Design review of a nanobody against flagellar protein FlgN

The target is the bacterial flagellar protein FlgN.

Target sequence: MASHSFTVPEPGAPAAVRPEGELLQRLLDLYREETEIYGRVLELSREQGRLVRAGSSLGDVRRVLEQKKKCLETISRLERMEQRNKQEWERRRHGFSRSGRLRLQQALDGVSGLIEEILACEEQNDMELIEQASAI

Starting nanobody, numbered sequentially along the chain rather than by an antibody scheme: QVQLQESGGGLVQPGGSLRLSCAASGTILLSSFVGWYRQAPGKERELVASILGFDYTKYAESVEGRFTISRDNVKNTLYLQMNSLKPEDTAMYYCRDLLHGSWGQGTQVTVSS

Modelled complex:
């Protein structure tokens, strides 16, 4: 290469260090998207329960399970894509503003709440499947 | 599918400490939500501690101040440090990642004088 391009550090940053605001916004965007996808997982888990209580076909239940699997695979892909940003946040977070850390904490509170609802719904679904198997 | 395997349980006297570990089989990275659960005989499984992202932690009231959840992203391992253990902490302890669809065997913690 003719070496006509080169990396120039930003003023005040010796090596392309991203500002707190840019890194924070990436993680907030990640958790906003996760909130939407986990919301879909919760609705699918509830639909699964309704199908089981209604005695619906195994095909109908399988279709819901496959949709949940695709949602969870999407979340895993998003998490992998953002792994470096998450690691950079953890390394630098002690130097970040309290307001930035609070904003991220609030986003994580929302995702955590959805996950807890999903897990409770999944446990109820498991119990209902066991009860139906016993009644046969 | 991927299994999470718990270790570090055992028999300990009241006031003692244990450190539980959770490792994934294969090359799986732990997801954005991982946690420790426990189930005592005759009781429902309960969330003990969870970590979301890198630094958002939550604890059951019964263990707050005594237990510390942490993760090591280099080793891809989840930990639960349990201090000031009480007989009511006796239970089978499980780790869970939301992407892992089943419960493992767990690791037994028994606190007895």
């Amino acid at each position: 290469m003719a070496s006509h391009s080169f990396t120039v550090p930003e003023p005040g940053a010796p090596a392309a260090v991203r500002p707190e605001g840019e890194l924070l916004q990436r993680l907030l965007d990640l958790y906003r998207e996760e909130t939407e996808i986990y919301g879909r997982v919760l609705e699918l888990s509830r639909e699964q329960g309704r199908l089981v209580r209604a005695g619906s076909s195994l095909g109908d239940v399988r279709r819901v399970l496959e949709q949940k699997k695709k949602c969870l695979e999407t979340i895993s892909r998003l998490e992998r894509m953002e792994q470096r940003n998450k690691q950079e946040w953890e390394r630098r977070r002690h130097g970040f503003s309290r307001s930035g850390r609070l904003r991220l904490q609030q986003a994580l509170d929302g995702v955590s709440g959805l996950i807890e609802e999903i897990l409770a719904c999944e446990e109820q679904n498991d119990m209902e499947l066991i009860e139906q198997a016993s009644a046969i | 599918q991927v299994q999470l395997q718990e270790s570090g349980g055992g028999l300990v006297q009241p006031g003692g400490s244990l450190r539980l570990s959770c490792a994934a089989s294969g090359t799986i990275l732990l997801s954005s939500f991982v946690g420790w659960y426990r189930q005592a005989p005759g009781k429902e499984r309960e969330l003990v501690a969870s970590i979301l992202g890198f630094d958002y932690t939550k604890y059951a009231e019964s263990v707050e101040g005594r237990f510390t959840i942490s993760r090591d992203n280099v080793k891809n391992t989840l930990y639960l440090q349990m201090n000031s253990l009480k007989p009511e902490d006796t239970a089978m302890y499980y780790c869970r990642d939301l992407l892992h669809g089943s419960w493992g065997q767990g690791t037994q913690v028994t606190v007895s004088s």

All structures here are predicted, and every effect comes from comparing modelled interfaces, not from measurement.

Variant 1. The binder replacements are S32I/D55N/L98Y. In the starting design, S32 in CDR1 hydrogen-bonds to target E34 and E79, D55 in CDR2 rests against target R93, and L98 in CDR3 packs on target L72 and L119. The predicted verdict on binding is that it worsens, so the start remains the running best. The variant has no reliable pose. Isoleucine lacks serine's hydrogen-bonding hydroxyl, which may matter, but the replacements cannot be judged separately.

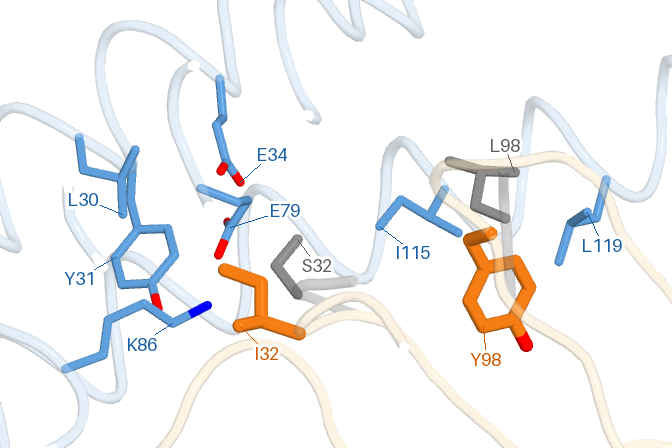
S32I and L98Y are overlaid on the earlier pose near target E34, E79 and L119, with old side chains gray, new ones orange and target residues blue. These views use one predicted model apiece and draw its polar contacts as dashes; a bond that most other predictions lack is treated as absent in the text.

Variant 2. D55E/Y56A alters neighboring CDR2 residues. Binder D55 touches target R93, while Y56 lies across target Q105, L108, D109 and S112 and hydrogen-bonds to D109. The model's call is worse, and the pair is dropped. No dependable placement emerges. Losing tyrosine's ring and hydroxyl is a plausible cause, although the longer acid at 55 may contribute.

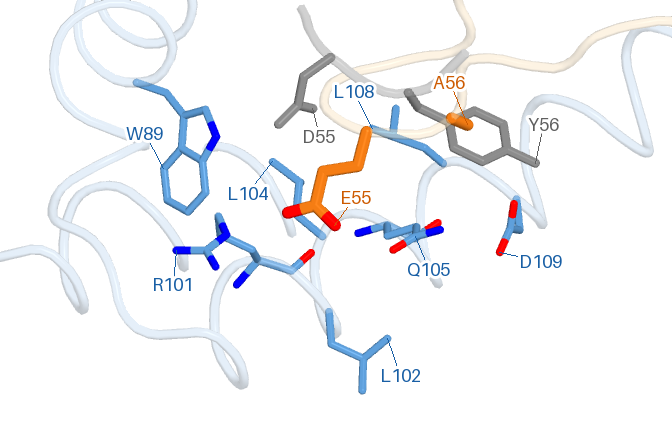
D55E/Y56A is overlaid on the earlier pose near target W89, Q105, L108 and D109.

Variant 3. G53P/F54L also falls in CDR2. Binder G53 only grazes target Y31 and L108, and F54 packs on target K86 and E90. In this model, the pair appears to leave the binder better at binding the target, and it becomes the running best. The pose shifts, with P53 meeting target L108 and L54 reaching target Y31, W89 and L104 as well as K86 and E90. Elsewhere, binder R96 gains a salt bridge to target E123, while binder K58 loses one to target E116 and binder L99 leaves target L72. Leucine may fit this largely hydrophobic patch better, and proline may stiffen the loop, but neither can take the credit alone.

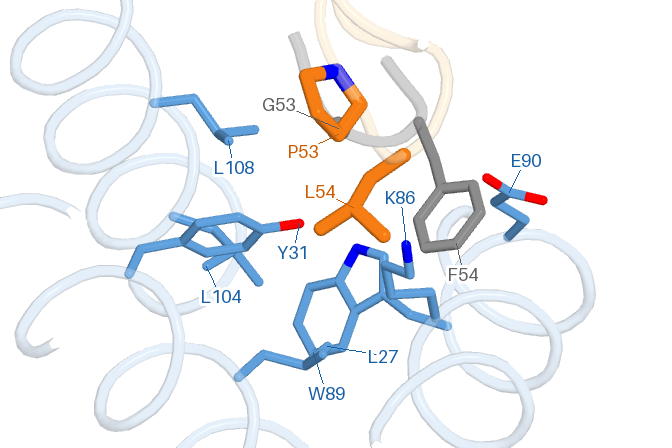
G53P/F54L is shown with target Y31, K86, W89, E90, L104 and L108.

Variant 4. S32L/F33N/H100G spans CDR1 and CDR3. Binder F33 packs on target V111, S112 and I115, whereas S32 and H100 have no lasting target contact in the running best. Relative to that design, the combination is predicted to favor complex formation, and it is carried forward. N33 keeps the contact with target I115 and adds a hydrogen bond to target Y38, while L32 and G100 make no consistent contact. The pose moves again, bringing binder L30 against target K86 and Q87, with a backbone hydrogen bond to K86. Binder L52 and P53 leave target L108, and binder D55 leaves target R93. The new hydrogen bonds may explain the gain, but no replacement is isolated.

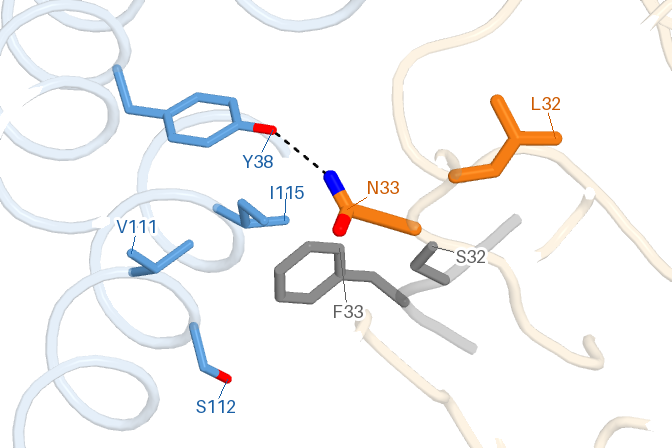
S32L and F33N are shown with target Y38, V111, S112 and I115.

Variant 5. The replacements are L54Y/Y56T/L98I. Binder L54 now sits among target Y31, K86, W89, L104 and L108, Y56 holds its site around target D109, and L98 merely brushes target I115 and L119. With these replacements present, predicted binding is greatly diminished, and the running best stands. The model cannot place the variant with confidence. Tyrosine may crowd the site at 54, and threonine is probably too short to do the work of Y56.

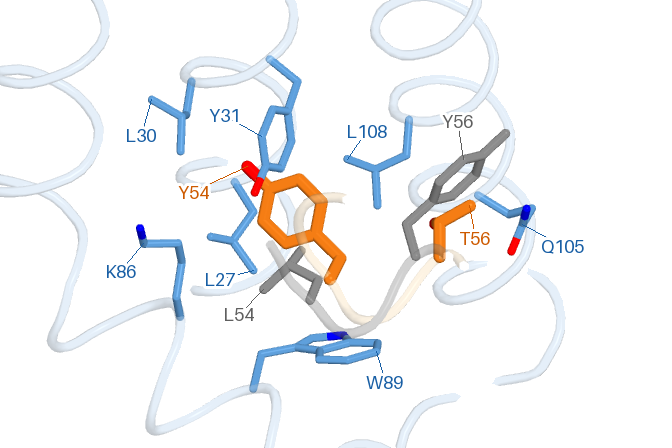
L54Y and Y56T are overlaid on the earlier pose near target Y31, W89, Q105 and L108.

Variant 6. L54I/K58R keeps the chemical class of both residues. Binder L54 occupies the patch around target W89, and K58 is again salt-bridged to target E116 in the running best. As modelled, the pair severely impairs binding and is discarded. The pose is uncertain. Isoleucine branches closer to the backbone and arginine has a bulkier charged end, so either could upset a close fit.

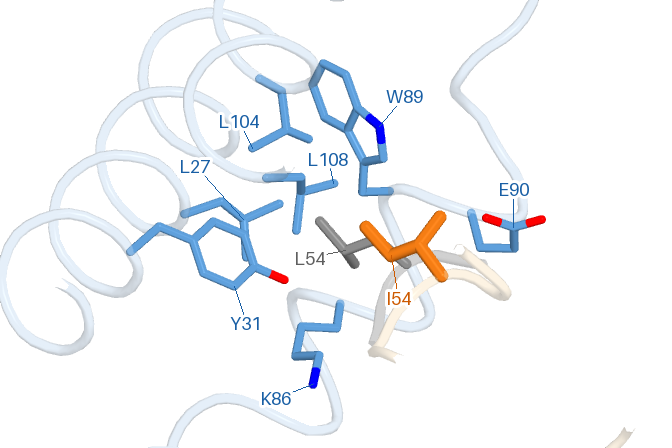
L54I is shown with target Y31, K86, W89, L104 and L108.

Variant 7. L54P alone replaces the binder leucine that contacts target Y31, K86, W89, L104 and L108. The computed verdict is much worse binding, so leucine stays. P54 retains only target W89 and L104. Binder L30 loses its backbone hydrogen bond to target K86, and binder N33 comes off target I115. An unfavorable approach between binder D55 and target E90 also disappears, without rescuing the variant. Proline probably reaches too little of the patch and may distort the loop.

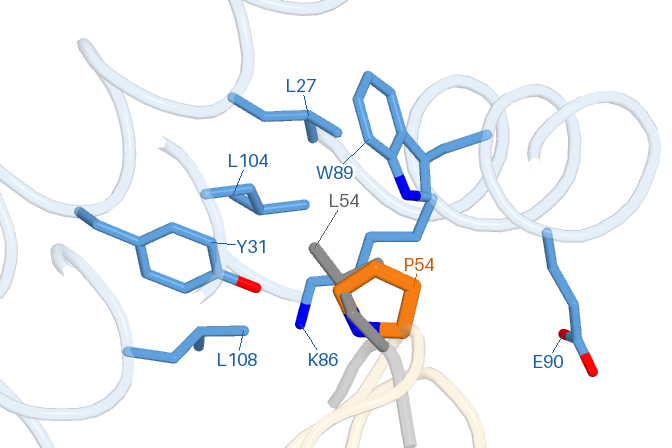
L54P is shown with target Y31, K86, W89, L104 and L108.

Variant 8. L54Y/Y56V/L98P changes the binder leucine beside target W89, the tyrosine bonded to target D109, and the leucine lightly touching target I115 and L119. The prediction is far worse, and nothing is kept. No trustworthy pose results. As in variant 5, a larger residue at 54 comes with a smaller one at 56, which may spoil both CDR2 sites. Proline could also strain CDR3.

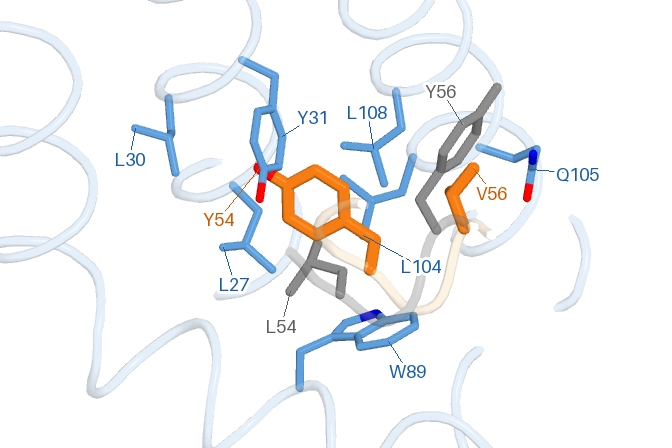
L54Y and Y56V are overlaid on the earlier pose near target Y31, W89, Q105 and L108.

Variant 9. L99I is a single CDR3 replacement. In the running best, binder L99 nestles among target Y38, L72, I115, I118 and L119. In this model, the replacement appears to leave the binder much worse at binding, and it is set aside. The variant finds no convincing placement. Since the two residues are greasy isomers, the likely lesson is that this site depends on side-chain shape as well as hydrophobicity.

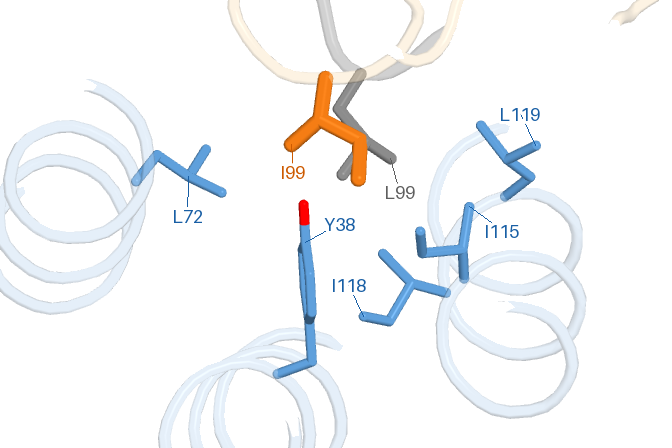
L99I is shown with target Y38, L72, I115, I118 and L119.

Variant 10. N33A/L52F changes binder residues that both touch target I115. N33 also hydrogen-bonds to target Y38, and L52 also packs on target S112. Relative to the running best, the pair is predicted to strongly disfavor complex formation and is not adopted. A33 still touches I115 but cannot bond to Y38, while F52 keeps leucine's partners and adds target E116. The pose shifts, bringing binder L98 onto target L119 and pulling binder L30 off target K86 and Q87. The added packing seems not to repay the lost hydrogen bonds, though either replacement could be responsible.

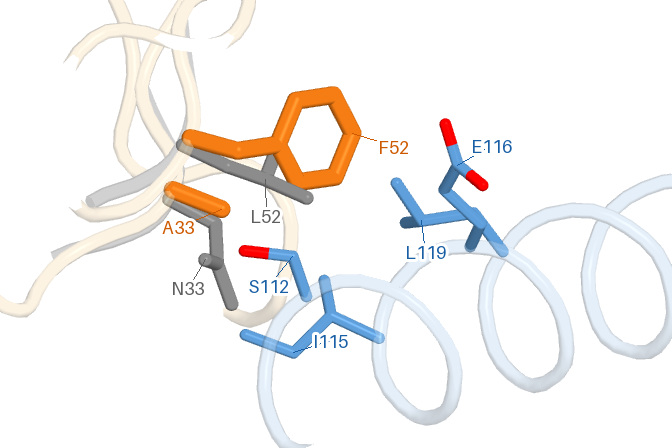
N33A/L52F is shown near target S112, I115 and E116, with the old binder overlaid on the new pose.

Variant 11. The replacements are S31P/L54N/L98F. Binder S31 skims target E79, R80, Q83 and K86, L54 fills the patch around target W89, and L98 brushes target I115 and L119. In their presence, modelled binding appears sharply diminished, and the running best is unchanged. There is no reliable pose to inspect. A polar amide seems ill suited to the hydrophobic site at 54, but the other replacements may share the blame.

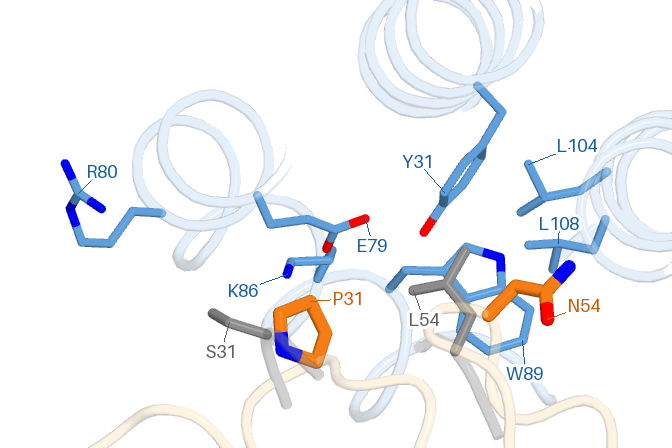
S31P and L54N are overlaid on the earlier pose near target Y31, E79, R80, K86 and W89.

Variant 12. L52W/Y56E/L99I replaces binder L52 on target S112 and I115, Y56 beside target L108 and D109, and L99 in the site around target L72. The combination is modelled to impair binding heavily and is dropped. Its placement is unresolved. L99I is already damaging alone and could account for this, though glutamate at 56 might also be repelled by target D109.

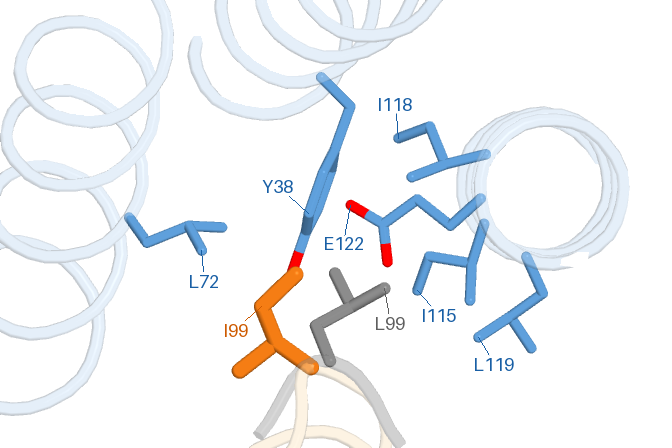
L99I is overlaid on the earlier pose near target Y38, L72, I115, I118 and L119.

Variant 13. In P53G/K58L/L99I, the outgoing binder residues are P53, now against target E79, K58, paired with target E116, and L99, packed around target L72 and I118. The predicted verdict is that binding worsens greatly, so the running best holds. No firm pose emerges. Glycine probably loosens CDR2 and leucine cannot form the salt bridge, but L99I masks any separate cost.

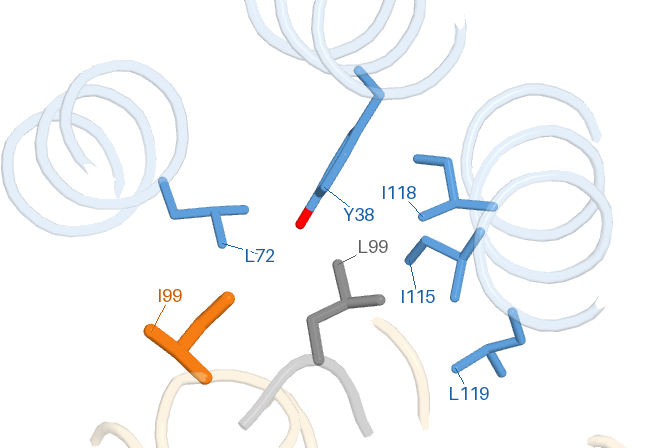
L99I is superimposed on the earlier pose among target Y38, L72, I115, I118 and L119.

Variant 14. L30D is a single CDR1 replacement. Binder L30 packs on target K86 and Q87, and its backbone hydrogen-bonds to K86. The model's call is better, and this becomes the running best. D30 keeps the backbone bond and adds a salt bridge to the same lysine. Binder I28 and S31 settle against target R80, and S31 hydrogen-bonds to target S76, while binder R71 loses a salt bridge to target E90. An acid probably complements this polar, positively charged spot better than leucine does.

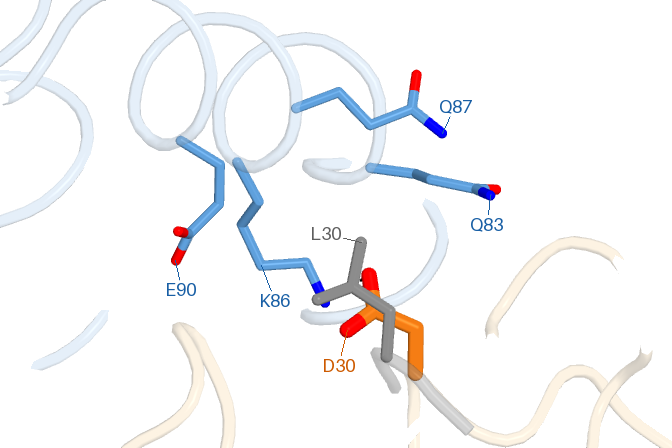
L30D is shown with target Q83, K86, Q87 and E90.

Variant 15. Y56K replaces the binder tyrosine that covers target Q105, L108, D109 and S112 and hydrogen-bonds to D109. In this model, it appears to leave the binder far worse at binding, so tyrosine stays. K56 touches only target S112 and forms no salt bridge with D109. Binder L98 gains packing on target L119, but binder I28 and S31 lose their contacts with target R80, and S31 its bond to target S76. A flexible, charged chain apparently cannot stand in for the broad ring and its hydroxyl.

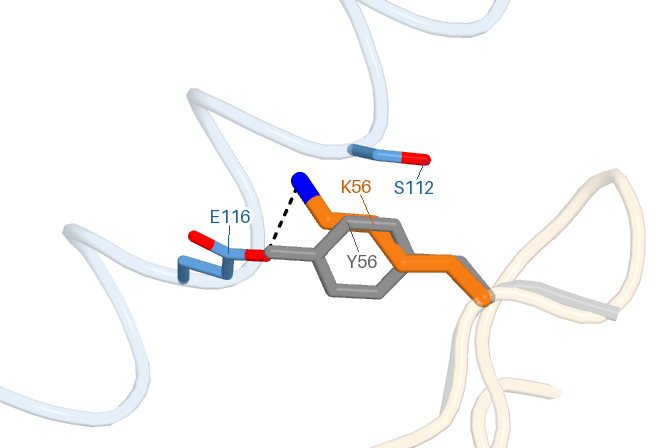
Y56K is shown near target S112 and E116, with the old binder overlaid on the new pose.

The overall best is variant 14, which carries L30D/S32L/F33N/G53P/F54L/H100G. It is predicted to bind far better than the start, with a confidently modelled interface.

Final sequence: QVQLQESGGGLVQPGGSLRLSCAASGTILDSLNVGWYRQAPGKERELVASILPLDYTKYAESVEGRFTISRDNVKNTLYLQMNSLKPEDTAMYYCRDLLGGSWGQGTQVTVSS

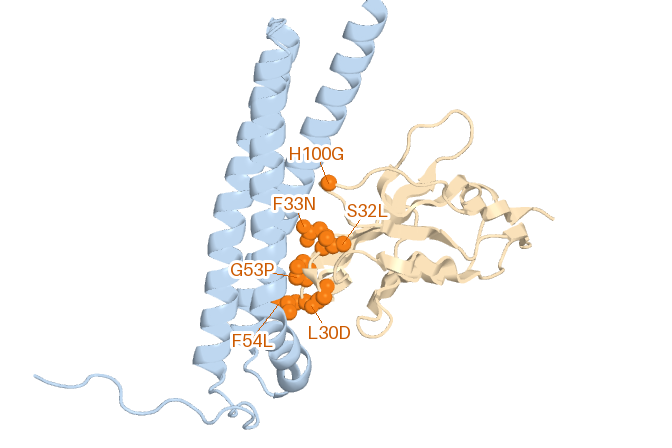
The final complex shows the target in pale blue and the binder in pale orange, with side chains that differ from the start as orange spheres.

The predictions favor a binder that grips FlgN's helices through well-fitted hydrophobic residues. They favor leucine at binder 54 against target Y31, K86, W89, L104 and L108, and leucine at binder 99 among target Y38, L72, I115, I118 and L119. At binder 56 they favor tyrosine, lying across target L108 and bonding to D109. Around these, they favor aspartate at binder 30 for target K86. The best model also pairs binder N33 with target Y38, binder S31 with target S76 and binder K58 with target E116, and packs binder L52 and P53 against the target, though none of these is tested alone.

The clearest replacements to avoid are L54P, Y56K and L99I, each predicted to be very costly by itself. Other departures from L54 and Y56 also fare poorly, but only in combinations. Binder E44 and D55 remain near the like-charged target E123 and E90, and whether relieving those approaches alone would improve predicted binding is untested.